Minibinder mutations against an ImmA/IrrE family metallo-endopeptidase

Target, an ImmA/IrrE family metallo-endopeptidase from Prevotellaceae (possibly one domain of it): MRRVIQLPKYDWSIVCFIGYQPPDADEICHALSDIGCNGNPLSEAYKHLSLSSGDRGLTYSNLSERRSVLAIGECESDGSIINTIGHELLHVVAHICEQDGIDMMSEEPCYMMGSLCEKFFKVYD

Starting binder, 91 residues: DDIKDIDLSKYEMNDKIIEKFAKASEKEQKKMLKEAQKNRKELFKLNGKEVKKAKKKGEEGSEAVSKLSNLFAKNVMGIFRMEKIFKEQNQ

The predicted pose of the binder on its target:
Amino acid sequence: MRRVIQLPKYDWSIVCFIGYQPPDADEICHALSDIGCNGNPLSEAYKHLSLSSGDRGLTYSNLSERRSVLAIGECESDGSIINTIGHELLHVVAHICEQDGIDMMSEEPCYMMGSLCEKFFKVYD
Amino acid sequence: DDIKDIDLSKYEMNDKIIEKFAKASEKEQKKMLKEAQKNRKELFKLNGKEVKKAKKKGEEGSEAVSKLSNLFAKNVMGIFRMEKIFKEQNQ
Repeated sequence: MRRVIQLPKYDWSIVCFIGYQPPDADEICHALSDIGCNGNPLSEAYKHLSLSSGDRGLTYSNLSERRSVLAIGECESDGSIINTIGHELLHVVAHICEQDGIDMMSEEPCYMMGSLCEKFFKVYD
Repeated sequence: DDIKDIDLSKYEMNDKIIEKFAKASEKEQKKMLKEAQKNRKELFKLNGKEVKKAKKKGEEGSEAVSKLSNLFAKNVMGIFRMEKIFKEQNQ
């Protein structure tokens, strides 16, 4: 399921694929290519996304373009998917902080994660 | 039931808790990390229930959803910080 999240304060846009299955790998890789993923990173993403379902996640960001693709694979247990969701959302926060020179140990990443999580829960089934 | 009837104090994550974690033994740090991961899981489930409740009532921007989302986020960030401290102290 494809959804879009925007963080206007950071001029960041995230394309989310929530509960993907291996056949979805082509669609996700098109989204990755659209934000500049190519070469070995794209090939490895395709290989990763094409494997059987599990607690698999992927986050790729083009920092200068301020765009991310976030994929959360269908998982066998709630514990696995929740851990994957937390991990992948953290990657998005880390990428924004890297681009804007924000210390991950400061207060701002916590507020940023709060905004991201609030929007994520609205699009998560 | 209404989120205001649930004691959310057990889910608190703040700088004082991070300081306590940094001063704890390795054994206690592992216990605190496991509890934080359990809390993150519980907060996710509570959030999901409140989102579904808000959608059925046609209430966008529910205060309960906002509060739970922020607690979840604080716990995700808290676990990241605990893990970073744990690695730095045990390398």

The target site is mostly helical, with a hydrophobic surface that includes I82, I85, L90, M113, C117, F121 and Y124, and charges at D78, E118, K122 and D125. The binder meets it with helices 2 and 3. All structures and binding effects here are computed, not measured. Each trial mutates the best binder so far, called the parent, which is replaced only when a variant outranks it.

Trial 1. N70Q with F72E would impair predicted recognition of the target. True?

Result: True, and severely. In the parent's helix 3, F72 rests against target C117 and F121, while N70 only grazes target G114 and E118. The variant cannot be placed reliably on the target. Putting a charge against hydrophobic surface is a likely cause, though neither mutation is tested alone.

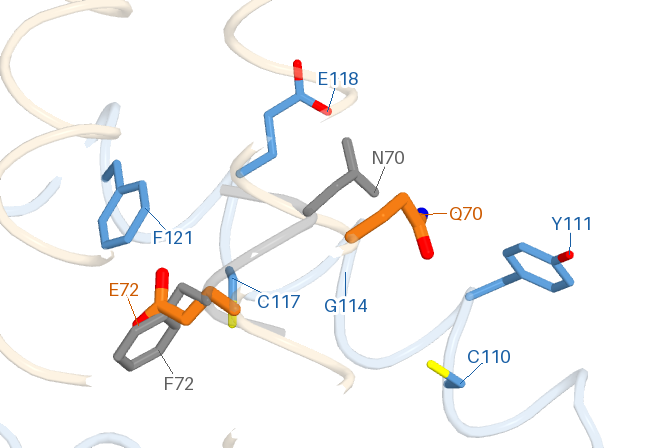
N70Q and F72E near target G114, C117, E118 and F121, with old side chains gray, new ones orange and target residues blue. Throughout, dashed lines are the polar contacts of just the one model drawn; the text counts only contacts that most of the models share.

Trial 2. Is this binder improved by N47Y?

Result: It appears not; predicted binding worsens greatly. Binder N47, in helix 2, lies against target F121, and with tyrosine there the binding arrangement becomes uncertain. The space beside F121 may be too tight for another ring.

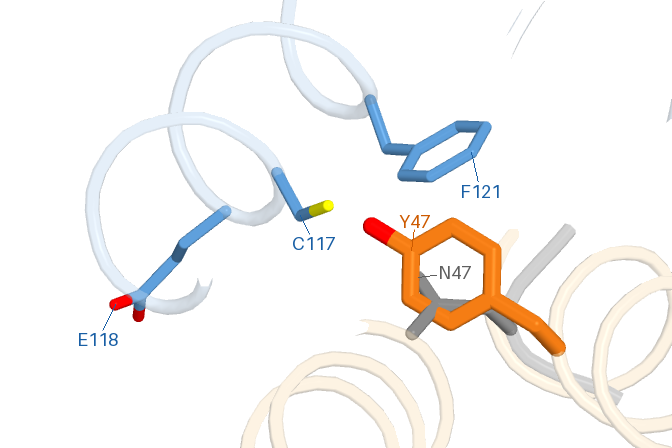
N47Y beside target C117, E118 and F121.

Trial 3. Does F44Y with S69R compromise binding relative to the parent?

Result: Yes, modelled binding suffers heavily. Binder F44, in helix 2, nestles among target I82, I85, F121 and Y124. Tyrosine trades target I85 for I81 and hydrogen-bonds to Y124. In helix 3, binder S69 touches target E118, whereas arginine reaches target F121, hydrogen-bonds to its backbone and forms a salt bridge with D125. Binder N47 and V51 lose target F121, so the new polar bonds may come at the expense of close packing.

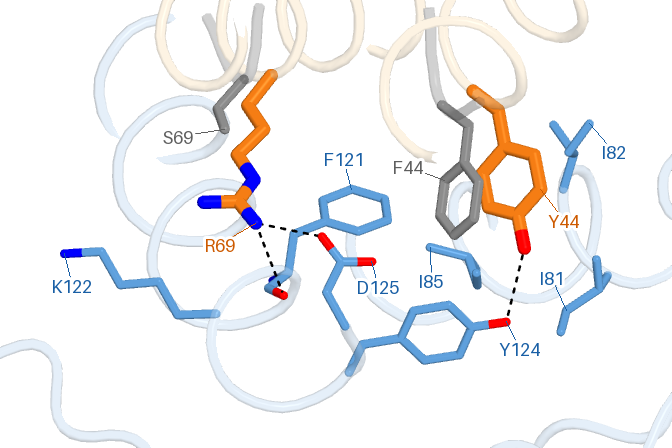
F44Y and S69R among target I81, I82, I85, F121, Y124 and D125.

Trial 4. If N47L and F80K were adopted, would they be worth keeping?

Result: No, computed binding declines sharply. The parent's N47 touches target F121, and its F80, in helix 3, covers target L90 and M104. No dependable complex emerges for the variant. Leucine might crowd target F121, or lysine might suit its surroundings poorly, but the effects cannot be separated.

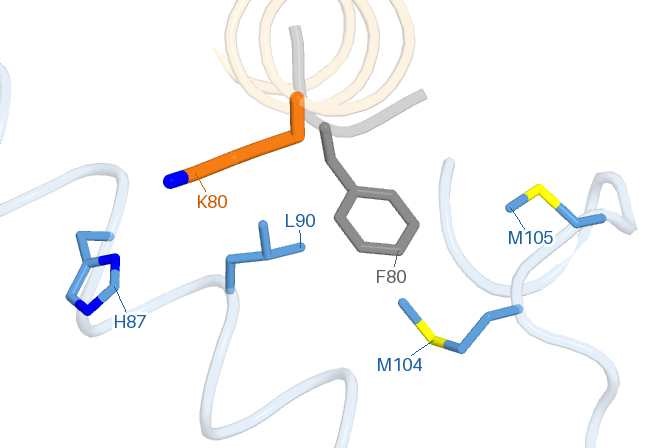
F80K near target H87, L90, M104 and M105.

Trial 5. Compared with the parent, does the version with N47A and G61D have improved binding?

Result: Yes, predicted binding is greatly improved. Binder A47 keeps the contact with target F121 using only a methyl group. In a binder loop, G61 has no lasting partner, while D61 forms a salt bridge with target K122. Binder S69 also gains contact with target F121. A snugger fit and the charge pair may both contribute, and both mutations pass into the new parent.

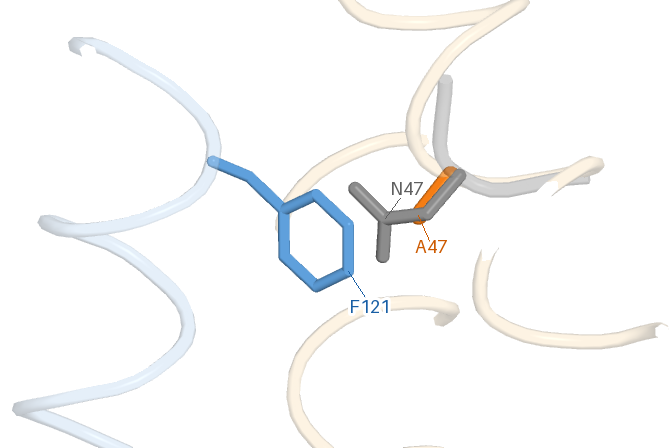
N47A beside target F121.

Trial 6. Is R40F with F80L harmful or helpful to the complex?

Result: Very harmful, by prediction. The parent's R40, in helix 2, hydrogen-bonds to target N83, which a phenylalanine side chain cannot do. Leucine at binder position 80 also shrinks the group facing target L90 and M104. The variant's placement is too uncertain to show which change matters.

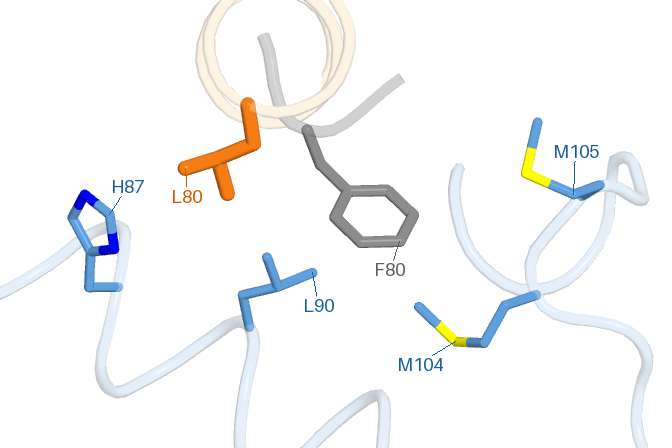
F80L near target H87, L90, M104 and M105.

Trial 7. S69K would impair recognition of the target. True?

Result: True, modelled recognition is badly impaired. Like serine, lysine touches target E118 and F121, and it adds a hydrogen bond to the E118 backbone. However, binder S66 loses its hydrogen bond to target E118, and binder D61 now lies near that same negative side chain. A long residue at position 69 seems to disturb its neighbors, even when its charge looks complementary.

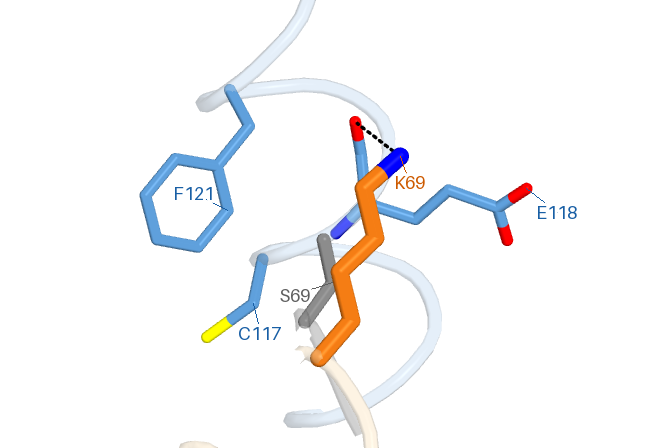
S69K beside target C117, E118 and F121.

Trial 8. Is this binder improved by A73L?

Result: It appears not; binding is expected to be far weaker. Binder A73, in helix 3, sits against target M113 and C117, and the leucine variant finds no convincing fit. The helices probably approach too closely here to admit a larger side chain, even a hydrophobic one.

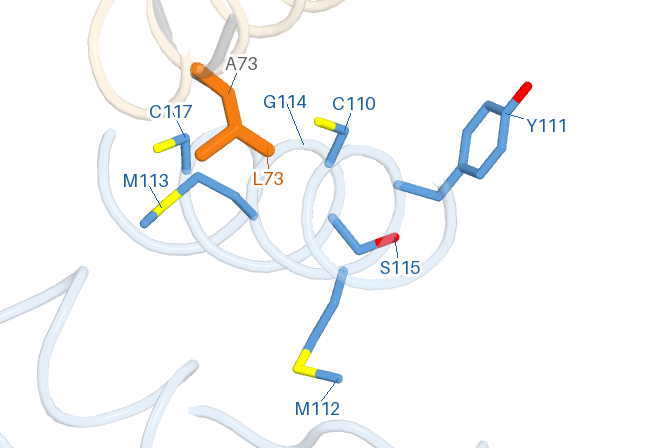
A73L laid onto the parent's pose, near target C110, M113, G114 and C117.

Trial 9. Does S66T compromise binding relative to the parent?

Result: Yes, the predicted loss is large. Binder S66, in helix 3, hydrogen-bonds to target E118. Threonine keeps that bond and also presses against E118, so the contacts do not explain the loss.

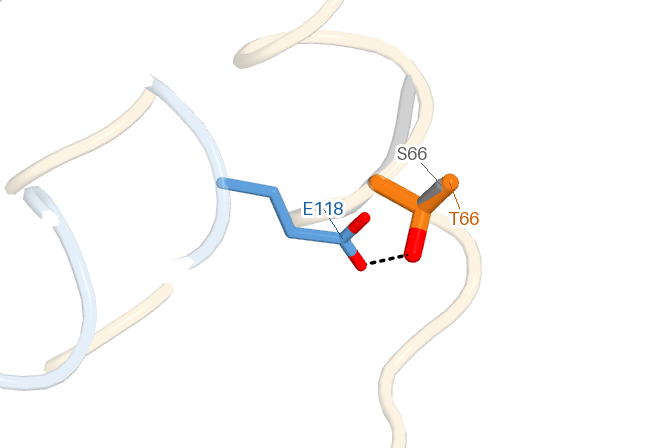
S66T beside target E118.

Trial 10. If G48R were adopted, would it be worth keeping?

Result: Yes, computed binding improves. Binder G48, in helix 2, only brushes target F121. Arginine lies along target F121 and Y124 and hydrogen-bonds to the backbone of D125. Its long stem and polar tip plausibly suit this aromatic surface with a backbone group beyond it. Elsewhere, binder R81 picks up a hydrogen bond to the target M104 backbone. G48R joins the parent.

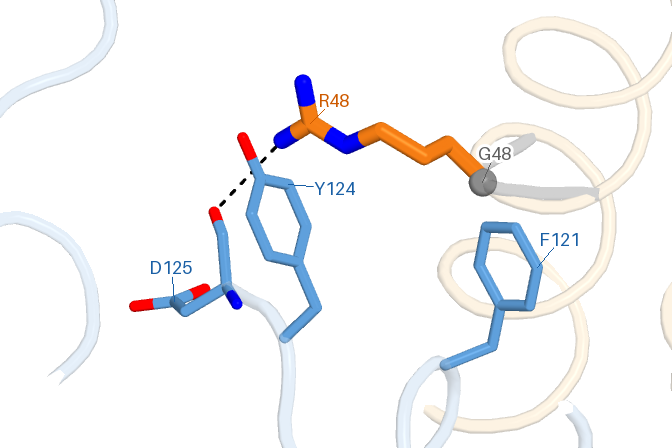
G48R beside target F121, Y124 and D125.

Trial 11. Compared with the parent, does the version with R48K and V76M bind better?

Result: No, predicted binding declines. Binder K48 retains target Y124 but loses F121 and the bond to D125. In helix 3, binder V76 touches target G86, and methionine extends to L89 and M113 as well. Losing arginine's reach may outweigh that added packing, or methionine may itself fit poorly.

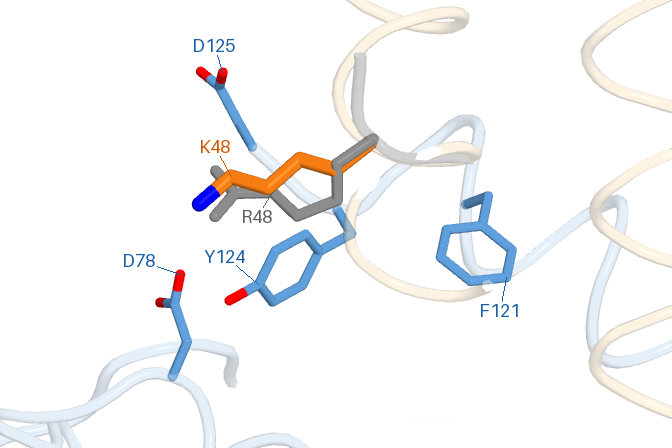
R48K near target D78, F121, Y124 and D125.

Trial 12. Is R48W with S69Y harmful or helpful to the complex?

Result: Strongly harmful to modelled binding, with no trustworthy placement for the variant. Tryptophan removes the arginine tip that bonds to target D125, and tyrosine puts a ring where serine fits against target E118 and F121. Crowding at binder position 69 would agree with S69K, though either mutation could contribute.

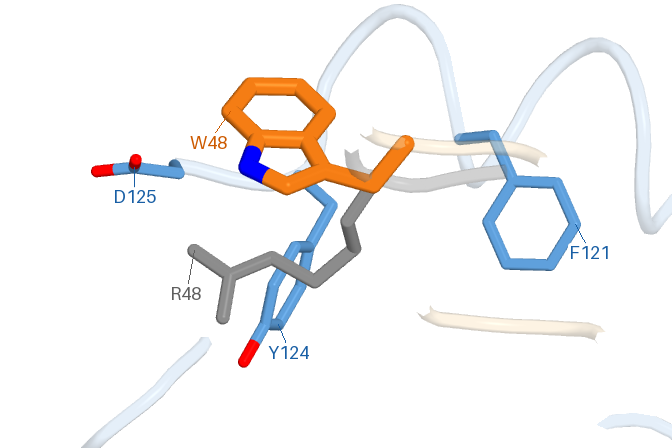
R48W near target F121, Y124 and D125.

Trial 13. F80D with R81K would impair recognition of the target. True?

Result: Not true; recognition is predicted to improve. In helix 3, binder D80 keeps contact with target L90 but gives up M104. Binder R81 touches target M105 and bonds to the backbones of M104 and S106, whereas K81 has no persistent partner. Elsewhere, binder R40 settles against target I82 and N83, and binder S69 against target C117, while binder R48 and A73 lose target F121 and C117, respectively. The binder may sit a little differently, but the contacts give no clear explanation. Both mutations enter the parent.

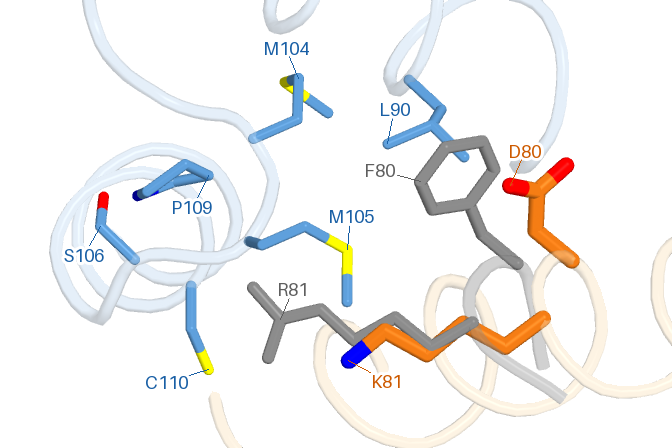
F80D and R81K near target L90, M104, M105 and S106.

Trial 14. Is this binder improved by F44E with S69E?

Result: It appears not; computed binding is far worse, and the binder's position becomes unreliable. One glutamate replaces the ring among target I82, I85, F121 and Y124, and the other replaces the serine next to target C117, E118 and F121. Burial of a charge and repulsion from E118 are both plausible penalties.

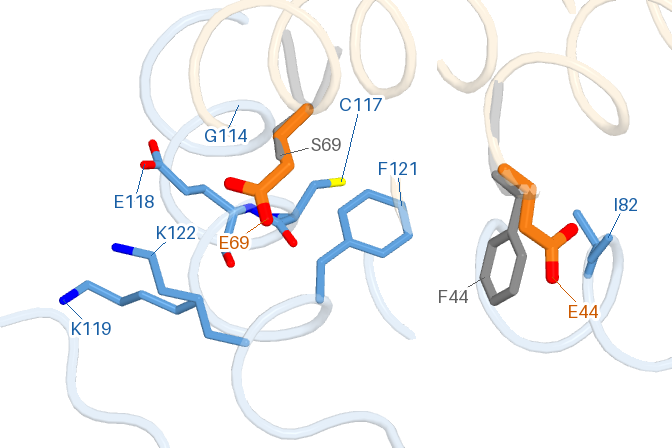
F44E and S69E laid onto the parent's pose, near target I82, C117, E118 and F121.

Trial 15. Does S69L with N70R compromise binding relative to the parent?

Result: Yes, predicted binding falls steeply. Binder L69 meets target C117, E118 and F121, just as serine does, and binder position 70 merely swaps a glancing contact with target G114 for one with Y111. However, binder E60 loses its backbone hydrogen bond to target K122, and binder F72 loses target I82. Bulk at position 69 may again be shifting the fit, though N70R could share the blame.

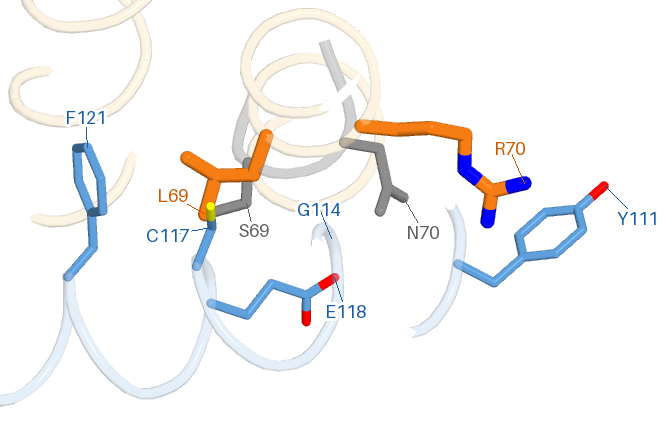
S69L and N70R near target Y111, G114, C117, E118 and F121.

Trial 16. If K45E and A47T were adopted, would they be worth keeping?

Result: Not especially; modelled binding barely changes, so the parent stays. In helix 2, binder K45 forms a salt bridge with target D78, and glutamate leaves like charges close together instead. Binder T47 touches target F121, as alanine does. The salt bridge may matter little and threonine may be small enough to fit, although opposing effects could also cancel.

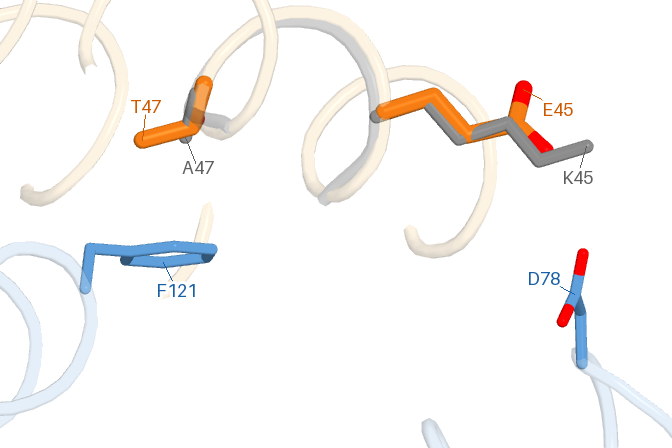
K45E and A47T beside target D78 and F121.

Trial 17. Compared with the parent, does the R48M version have improved binding?

Result: No, expected binding is lower. Methionine keeps target Y124 and adds F121, but cannot make arginine's hydrogen bond to the target D125 backbone. This single mutation suggests that the polar tip supplies something packing alone does not.

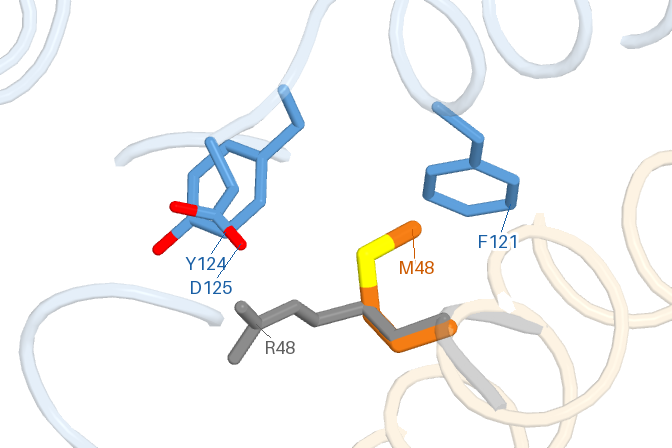
R48M beside target F121, Y124 and D125.

Trial 18. Is F44L harmful or helpful to the complex?

Result: Harmful, as computed. Leucine still meets target I82, F121 and Y124 but no longer reaches I85. Binder K41 gains contact with target D78, while binder K45 loses its salt bridge there and binder F72 loses target I82. The smaller side chain probably fills this hydrophobic patch less completely.

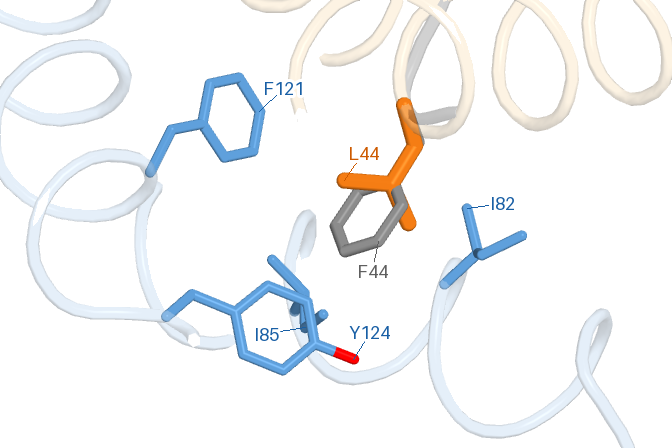
F44L among target I82, I85, F121 and Y124.

The best design overall comes from trial 13. It carries N47A, G48R, G61D, F80D and R81K, has a confidently modelled interface, and ranks far above the start in predicted binding.

Final binder: DDIKDIDLSKYEMNDKIIEKFAKASEKEQKKMLKEAQKNRKELFKLARKEVKKAKKKGEEDSEAVSKLSNLFAKNVMGIDKMEKIFKEQNQ

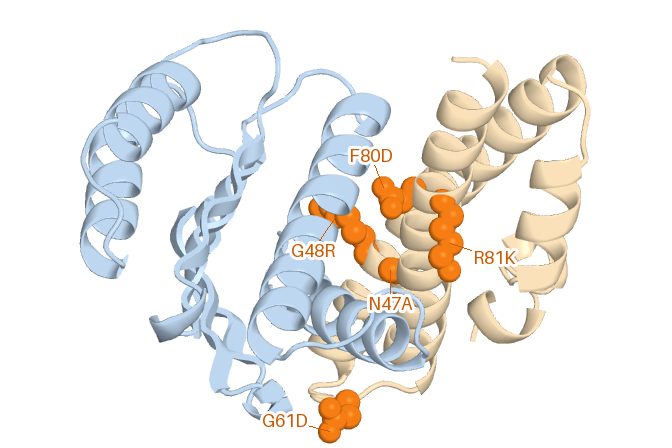
The whole final complex, with the target pale blue, the binder pale orange and side chains that differ from the start as orange spheres.

Against this target, the predictions favor a closely fitted hydrophobic core. Binder F44 and F72 both lie against target I82 and F121, and phenylalanine outperforms leucine at position 44. Binder V76 and M77 extend the interface over target G86, P109, C110 and M113, though their individual worth is untested. Small side chains are favored alongside them: alanine or perhaps threonine at binder position 47, serine at 66 and 69, and alanine at 73.

Around that core, the predictions favor binder R48 reaching the target D125 backbone. Binder D61 opposite target K122, binder R40 opposite target N83, and the binder pair D80 and K81 are also favored, on the evidence of paired mutations only. The predictions argue against bulk at binder positions 47, 69 and 73, against even an extra methyl group at 66, and, less directly, against negative charge in place of F44 or F72.